The nanobody covers a patch of strands, loops and one neighbouring helix on a TusA-related sulfurtransferase from Gammaproteobacteria. Every structure and outcome here comes from a computer prediction, and none has been confirmed by experiment.

Target sequence, possibly one domain of the protein: MQRVHKLRDIIRASIDQREAFQNNPVSDLNSPTANLEIDARGLACPMPLLKAKQGLSRLDAGQRLRLLATDPGSERDFKTFVKLSEHTLIAFNKQDDVFEYLLEKGEYTSQ

Starting nanobody: DVQLQASGGGSVQAGGSLRLSCVASQNISNFYAMGWYRQVPGSQRERVALISVAGINYAGSVEGRFTISRDNAKNSIYLQMNNLKPEDSAVYYCRAIHYGSYWGQGTQVTVSS

Predicted structure:
């Protein structure tokens, strides 16, 4: 009961943020959703990236992960990570010293 | 629903060049990412080049030889492939990421030695 309501609130907040990231699309069709949300605010690098890697390991190809971070070094970490992997950074937002990353899990290869 | 049409493949000798085109069925200016992937039969699809909010990324094996570009007015992306090698032979697919992930049918590139 209490747990279910809290999870629903987390999912609802994720949906609201997804609609904010939707401002790039012209269409009113389905906005991108995150299959997993990770709050890594307050954590120093490389912890946000490590949590993202752990989260991606739980996803199937094409599924999406949203992560929040406050360490500005996370931007370099995530950009380097997606360059060296099959994952895609499909949205990036920086507001009020909070960085928000939306990643899509790619198909795994030798990387 | 986004439809992607890739073209420009063909046969060329090593050292040659090809330019691939991919036309989308709708405005691409608001897509989250677009790029090129390639696949050899029996292998997994490999990302070759991608335009996203992370910038432009290339596979290490093609960096310096391939250039991806985007023309929003024509709803198109392109892949300029220079100094082609036999190992570049594959079916090349364009991809768009919007609400979903969309793939073109592919265009064959064959590089002979």
């Amino acid at each position: 009961m209490q747990r279910v309501h809290k999870l629903r609130d987390i999912i609802r907040a994720s949906i609201d943020q997804r609609e904010a990231f939707q401002n790039n699309p012209v269409s009113d069709l389905n906005s991108p959703t995150a299959n997993l949300e990770i709050d890594a605010r307050g954590l120093a690098c490389p912890m946000p990236l490590l949590k993202a890697k752990q989260g991606l390991s739980r996803l199937d190809a094409g599924q999406r992960l949203r992560l929040l971070a406050t360490d500005p070094g996370s931007e370099r970490d995530f950009k380097t990570f997606v360059k060296l992997s099959e994952h895609t950074l499909i949205a990036f937002n920086k507001q009020d010293d909070v960085f928000e990353y939306l990643l899509e899990k790619g198909e795994y290869t030798s990387q | 629903d986004v439809q992607l049409q890739a073209s420009g493949g063909g046969s060329v000798q090593a050292g040659g060049s090809l330019r691939l085109s991919c036309v989308a069925s709708q405005n691409i200016s608001n897509f989250y990412a677009m790029g090129w992937y390639r696949q050899v039969p029996g292998s997994q699809r490999e990302r070759v080049a991608l335009i996203s909010v992370a910038g432009i990324n290339y596979a290490g094996s093609v960096e310096g030889r391939f250039t991806i570009s985007r023309d929003n007015a024509k709803n198109s992306i392109y892949l300029q492939m220079n100094n082609l090698k036999p190992e570049d032979s594959a079916v090349y697919y364009c991809r768009a990421i919007h609400y979903g992930s969309y793939w073109g049918q592919g265009t064959q590139v064959t590089v002979s030695s």

Numbering is sequential along each chain. Edited residues are always the binder's, and the partners they touch are the target's. Each variant is built on and compared with the reference, the best design so far.

In the starting design, Tyr32 rests on Pro32 and Ile90, Leu50 on Thr88, Ala54 on Leu89 and Asn57 on Lys83. What do Y32G, L50Y, A54N and N57P do together?

Result: The variant is predicted to bind worse, with no reliable pose. Four contacts change at once, so no single edit can be blamed.

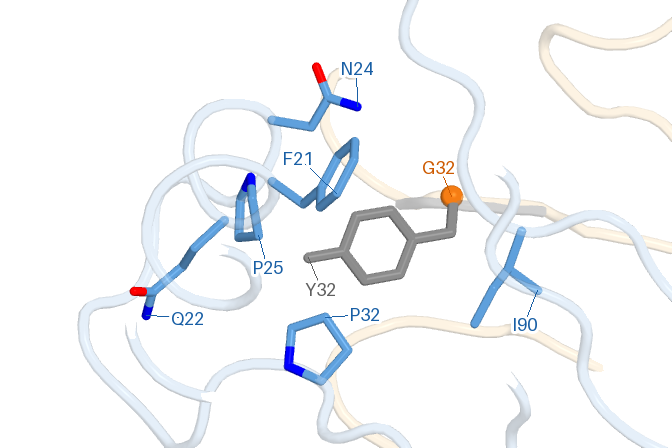
Y32G laid onto the earlier pose near target Pro32 and Ile90, with the old side chain gray, the new orange and target residues blue. The close-ups each come from a single predicted structure, whose polar contacts are dashed; only those that persist from model to model count as bonds in the text.

Val53 touches Leu89, Ala91 and Phe92, Asn57 touches Lys83, Ile97 lies on Thr88 and Ile90, and His98 grazes Arg64. How do V53A, N57S, I97H and H98Q fare?

Result: They come out ahead in the prediction and form the new reference. Ala53 makes a backbone-to-backbone hydrogen bond with Leu89, and Ser57 still touches Lys83. His97 keeps its packing and adds a hydrogen bond to Glu104, while Gln98 makes a backbone hydrogen bond to Arg64. Binder Arg47 also bonds to target Thr88, and binder Arg95 pairs with target Glu107. The added polar contacts may explain the shared gain.

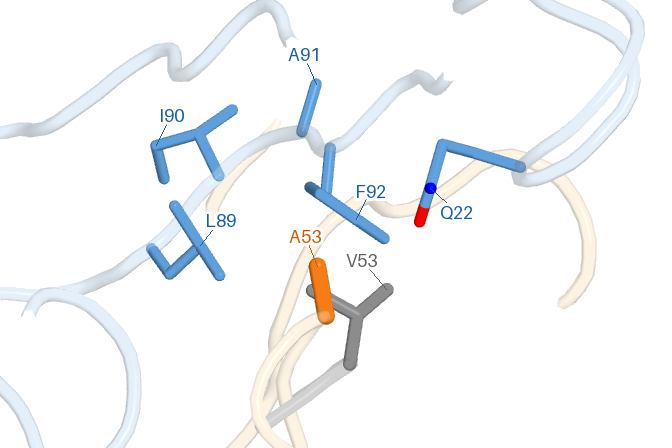
V53A beside target Leu89, Ala91 and Phe92.

Ser52, in CDR2, only brushes Thr88 and Leu89. What follows from S52N?

Result: Predicted binding is far worse, and no dependable pose emerges. The light original contacts do not explain so large a loss.

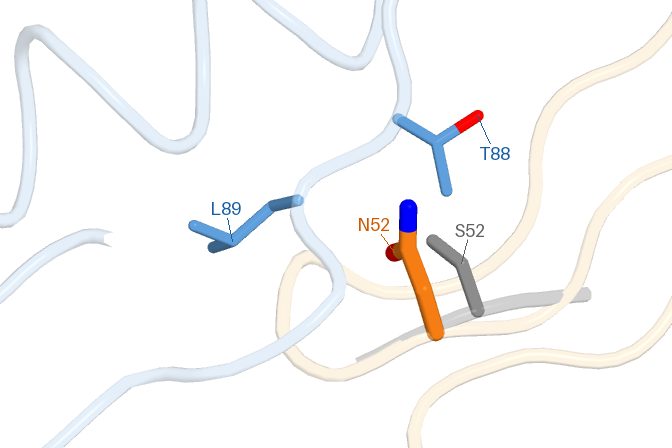
S52N beside target Thr88 and Leu89.

Phe31 has no steady partner, Ser52 brushes Thr88 and Leu89, Ser57 touches Lys83 and Tyr99 touches Asn30. What about F31L, S52I, S57D and Y99F?

Result: The set is predicted to destabilize the complex greatly, leaving the pose uncertain. Position 52 is a suspect, given its sensitivity to a single edit.

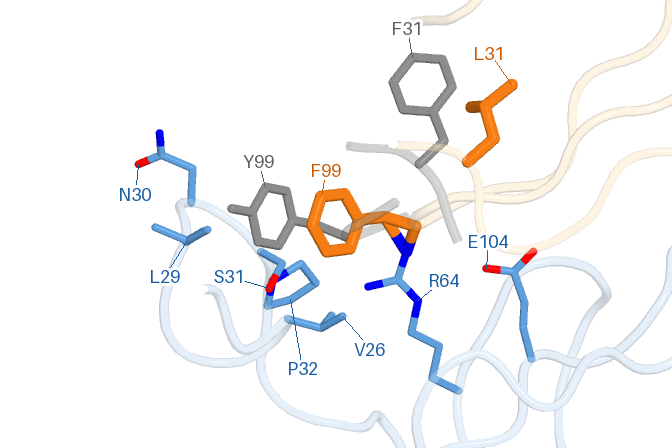
Y99F and F31L near target Asn30, Pro32 and Arg64.

Asn30, in CDR1, grazes Pro25 and Val26. Does N30R matter?

Result: The prediction is about level, so the reference stays. The pose shifts and Arg30 finds no steady partner, suggesting a peripheral position.

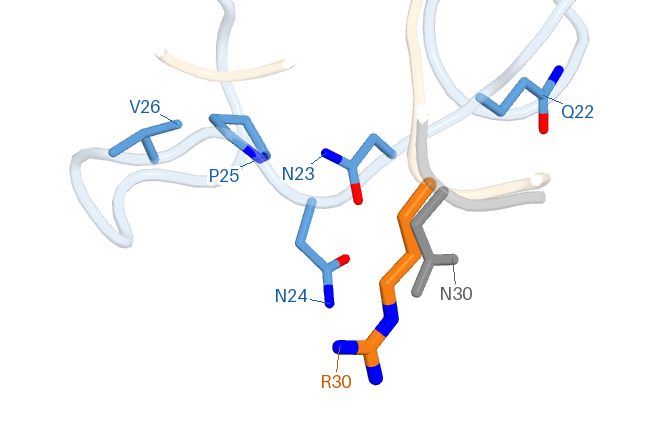
N30R near target Pro25 and Val26.

Arg95, in CDR3, forms salt bridges with Glu104 and Glu107. What does the charge reversal R95E do?

Result: It falls far behind in the prediction, without a trustworthy pose. A carboxylate facing two glutamates probably turns attraction into repulsion.

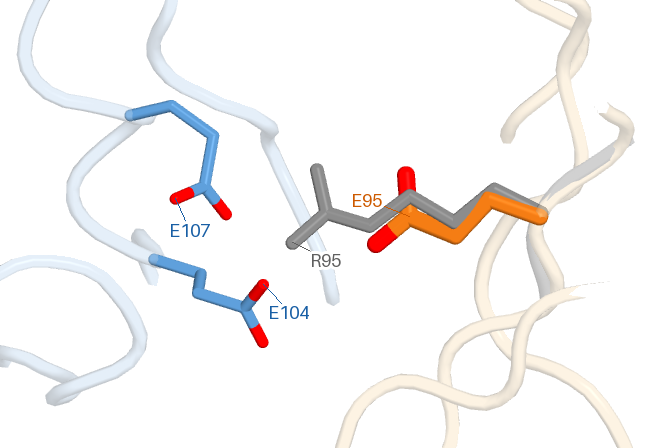
R95E laid onto the earlier pose, beside target Glu104 and Glu107.

Asn30 grazes Pro25 and Val26, Tyr32 rests on Pro32 and Ile90, Ser52 brushes Thr88 and Leu89, and Ile56 lacks a steady partner. How do N30R, Y32Q, S52F and I56Y combine?

Result: The variant is predicted to bind far worse and cannot be placed reliably. N30R alone is neutral, so the other edits are likelier causes, perhaps through crowding by Phe52.

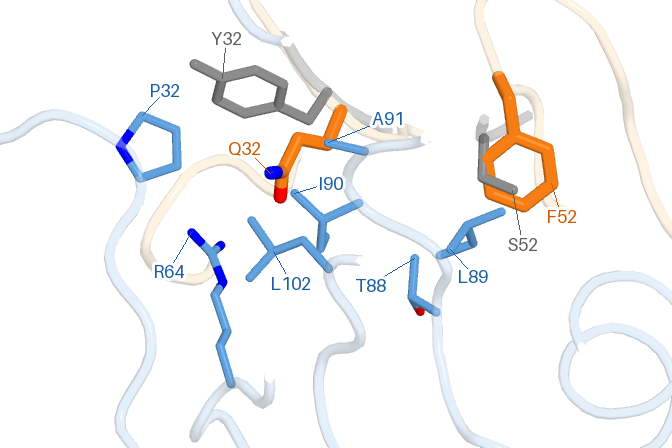
Y32Q and S52F laid onto the earlier pose, near target Pro32, Thr88, Leu89 and Ile90.

Met34, in CDR1, makes no steady target contact. What comes of M34I?

Result: It is predicted to stabilize the complex and joins the reference. The pose shifts, yet Ile34 also lacks a partner. This position usually points into a nanobody's core, so the effect may be indirect, through loop support.

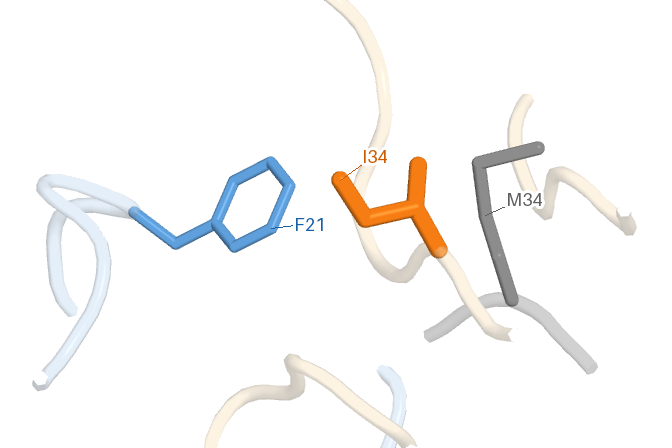
M34I with target Phe21.

Tyr32 now rests on Ile90. What happens with Y32P?

Result: Predicted binding is essentially unchanged, and the edit is not kept. In a shifted pose, binder Pro32 still touches target Ile90, and binder Arg45 reaches target Tyr108. This nonpolar contact apparently needs no aromatic ring.

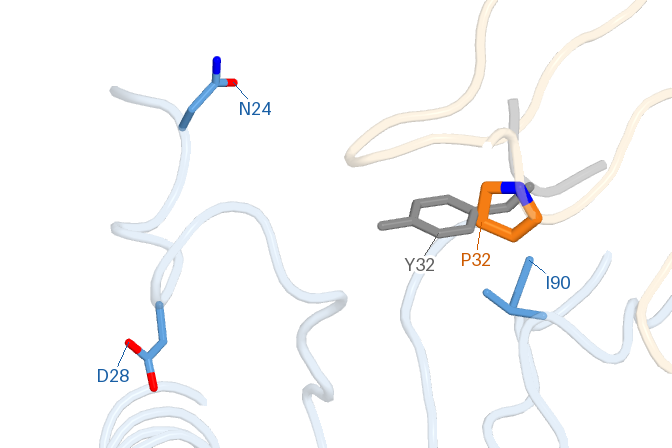
Y32P near target Asn24, Asp28 and Ile90.

Ala33, in CDR1, lightly touches Thr88. How does A33Q fare?

Result: It is predicted to bind far worse, with no settled pose. There is probably too little room here for glutamine.

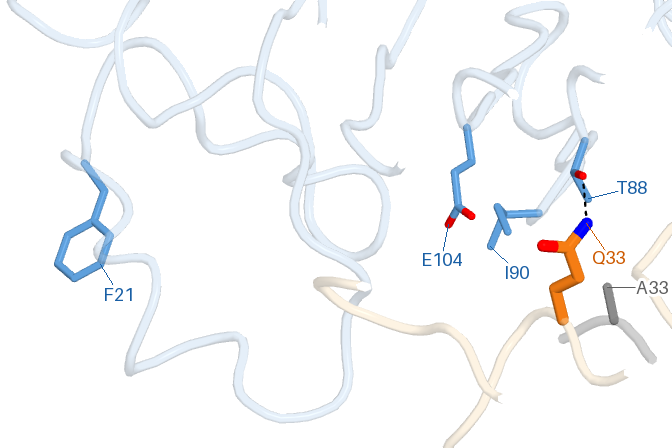
A33Q near target Thr88, Ile90 and Glu104.

Ile28 and Ile34 have no steady partners, while Arg95 pairs with Glu104 and Glu107. What do I28A, I34T and R95N bring?

Result: The variant comes out behind in the prediction. The pose moves, and none of the new residues holds a contact. The lost salt bridges are a plausible cause, though Thr34 could also disturb the core.

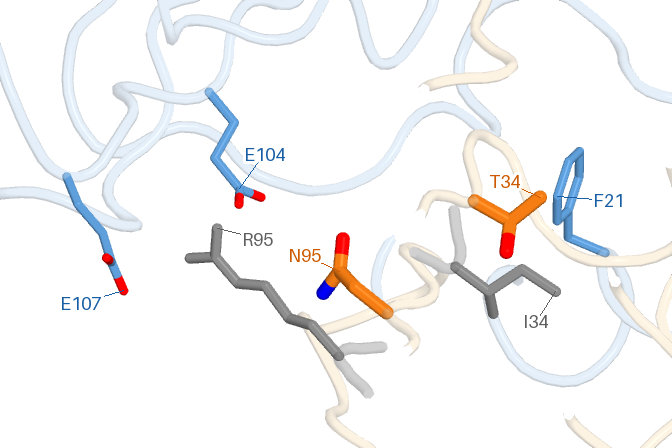
R95N and I34T with target Phe21, Glu104 and Glu107.

Phe31 lacks a steady partner, Tyr32 rests on Ile90, and Ser52 brushes Thr88 and Leu89. What is the effect of F31W, Y32F and S52G?

Result: A large destabilization is predicted. Trp31 finds no partner, Phe32 touches Pro32 and Ile90, and Gly52 grazes only Leu89. In the shifted pose, binder Ser101 bonds to target Arg64 and Glu104, but binder Arg47 loses its bond to the target's Val82 backbone. These mixed changes give no clear explanation.

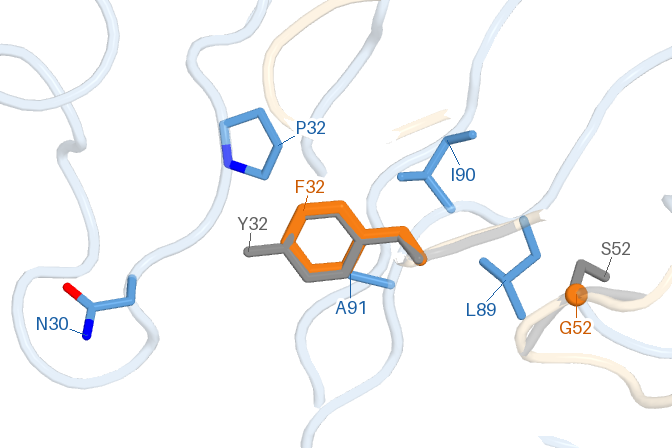
Y32F and S52G near target Pro32, Leu89 and Ile90, with the old binder laid onto the new pose.

His97 lies on Thr88 and Ile90 and bonds to Glu104. Tyr99 touches Pro32 and makes a backbone bond to Arg64, and Phe31 has no steady partner. What about F31Y, H97M and Y99I?

Result: Predicted binding is much worse. Met97 touches the same three residues but loses the hydrogen bond, Ile99 keeps only the Arg64 bond, and Tyr31 finds no partner. The pose shifts, and binder Arg47 again releases target Val82. The missing Glu104 bond may contribute.

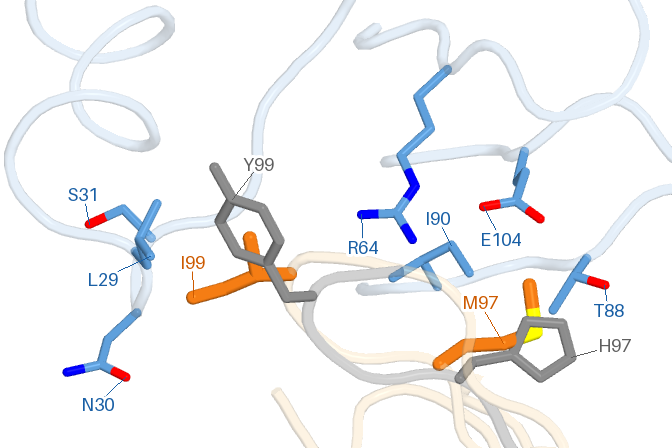
H97M and Y99I near target Arg64, Thr88, Ile90 and Glu104.

With His97 touching Thr88, Ile90 and Glu104, what does H97I do alone, restoring the starting residue?

Result: It comes out far behind in the prediction. Ile97 keeps the packing but cannot bond to Glu104, and the shifted pose breaks the bridge from binder Arg95 to target Glu107. As with methionine, nonpolar contact seems insufficient here.

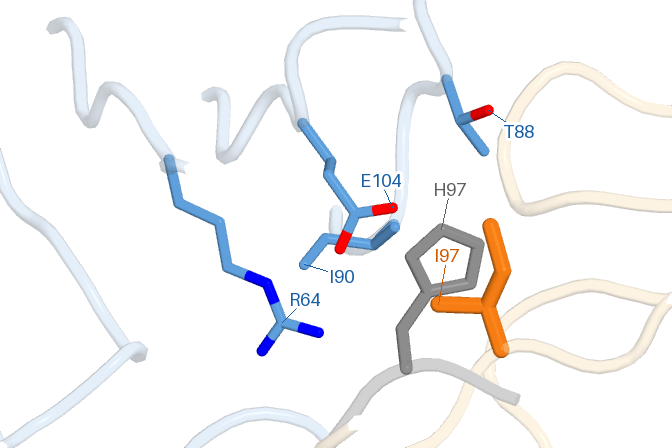
H97I beside target Thr88, Ile90 and Glu104.

Tyr32 rests on Ile90, Ser52 brushes Thr88 and Leu89, and Tyr99 contacts Pro32 and Arg64. How do Y32P, S52D and Y99S fare?

Result: The variant is predicted to bind better and becomes the reference. The pose shifts, binder Pro32 retains Ile90, and Ser99 only grazes Arg64. Asp52 sits against Thr88 and Leu89 and hydrogen-bonds to the Leu89 backbone. That bond is a plausible source of the gain, since Y32P alone is neutral, but Y99S may share the credit. Asparagine is similar in size and fares poorly, so the carboxylate may matter.

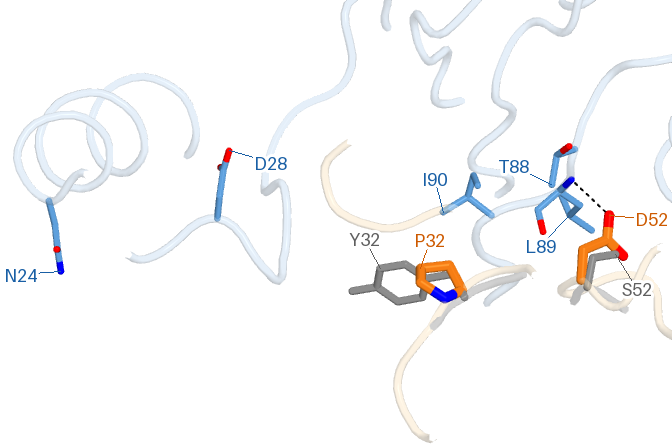
Y32P and S52D near target Thr88, Leu89 and Ile90.

Asp52 and Ala53 both bond to the Leu89 backbone, Ala54 touches Lys79 and Leu89, and Ser57 touches Lys83. What follows from D52E, A53M, A54I and S57D?

Result: The complex is predicted to be far less stable, with no credible pose. Larger side chains may push CDR2 off the target strand.

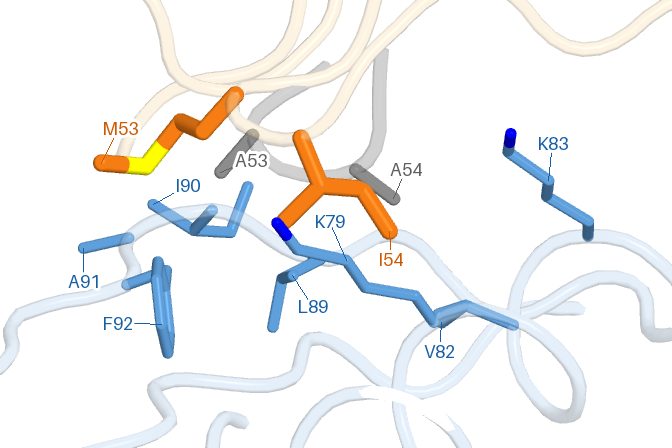
A54I and A53M laid onto the earlier pose, near target Lys79, Leu89 and Ala91.

Ala33 grazes Thr88, Asp52 bonds to Leu89, Ala54 touches Lys79 and Leu89, and Arg95 pairs with Glu104. What do A33D, D52E, A54V and R95L do?

Result: They trail far behind in the prediction, and the pose is unresolved. Crowding and loss of the salt bridge could both contribute.

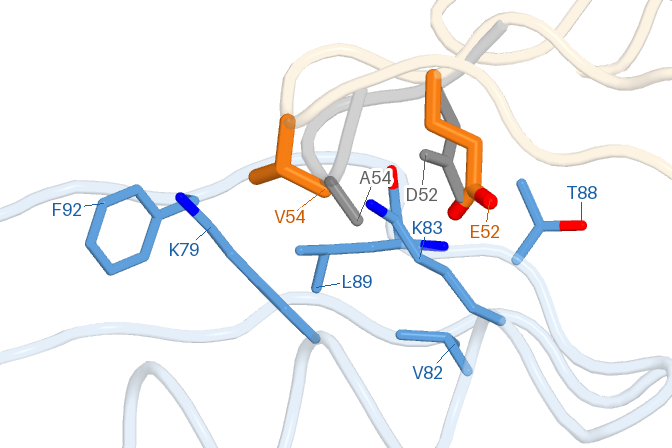
A54V and D52E laid onto the earlier pose, near target Lys79, Thr88 and Leu89.

Leu50 rests on Thr88, Asp52 bonds to Leu89, and Gln98 makes a backbone bond to Arg64. What comes of L50I, D52T and Q98E?

Result: The variant is predicted to bind far worse, with no reliable placement. Threonine may not reproduce the aspartate's bond, though the edits cannot be separated.

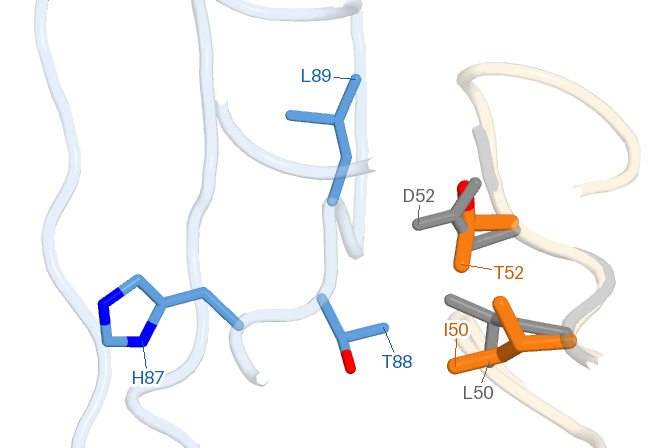
D52T and L50I laid onto the earlier pose, near target His87, Thr88 and Leu89.

Ala33 still only grazes Thr88. What does A33V do?

Result: It is predicted to destabilize the complex greatly. Val33 packs against Thr88 and Ile90, and binder His97 gains a bond to target Arg64. However, the pose shifts: binder Pro32 leaves target Ile90, and binder Arg47 loses bonds to target Glu86 and Thr88. The added bulk apparently displaces other contacts.

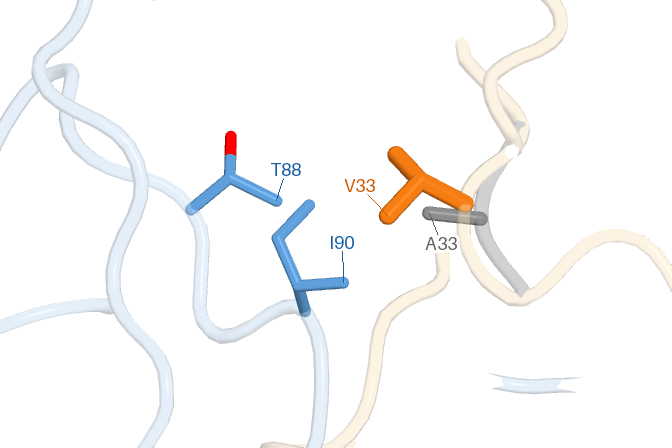
A33V beside target Thr88 and Ile90, with the old binder laid onto the new pose.

The best design carries Y32P, M34I, S52D, V53A, N57S, I97H, H98Q and Y99S. It is predicted to bind far better than the start, with moderate confidence in its interface.

Final sequence: DVQLQASGGGSVQAGGSLRLSCVASQNISNFPAIGWYRQVPGSQRERVALIDAAGISYAGSVEGRFTISRDNAKNSIYLQMNNLKPEDSAVYYCRAHQSGSYWGQGTQVTVSS

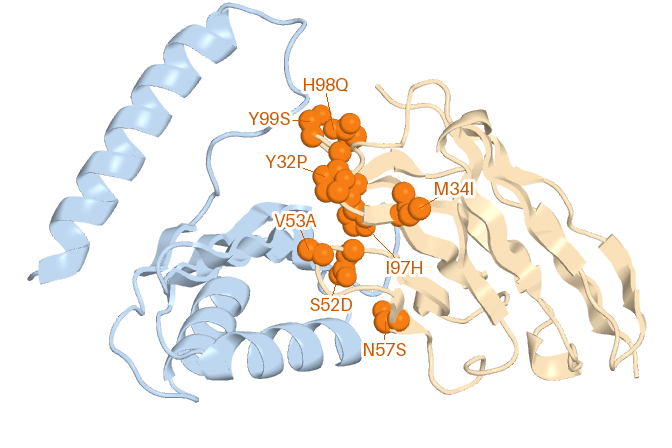
The final complex, target pale blue and binder pale orange, with side chains that differ from the start as orange spheres.

The predictions favor a close fit along the target strand from Thr88 to Ala91. Binder Asp52 and Ala53 bond to its backbone, Leu50 and Pro32 supply nonpolar packing, and small Ala54 and Ser57 meet the neighbouring helix. Target Glu104 favors a positive charge at binder position 95 and a hydrogen-bonding ring at 97. In the framework, binder Arg47, never edited, holds the target backbone at Val82, Ser85, Glu86 and His87.

The predictions also favor Ile34, despite its lack of contact, and tolerate change at binder positions 30 and 32. They argue against enlarging Ala33, placing an acid at 95, or making 97 nonpolar. Less directly, they discourage adding bulk across positions 52 to 54.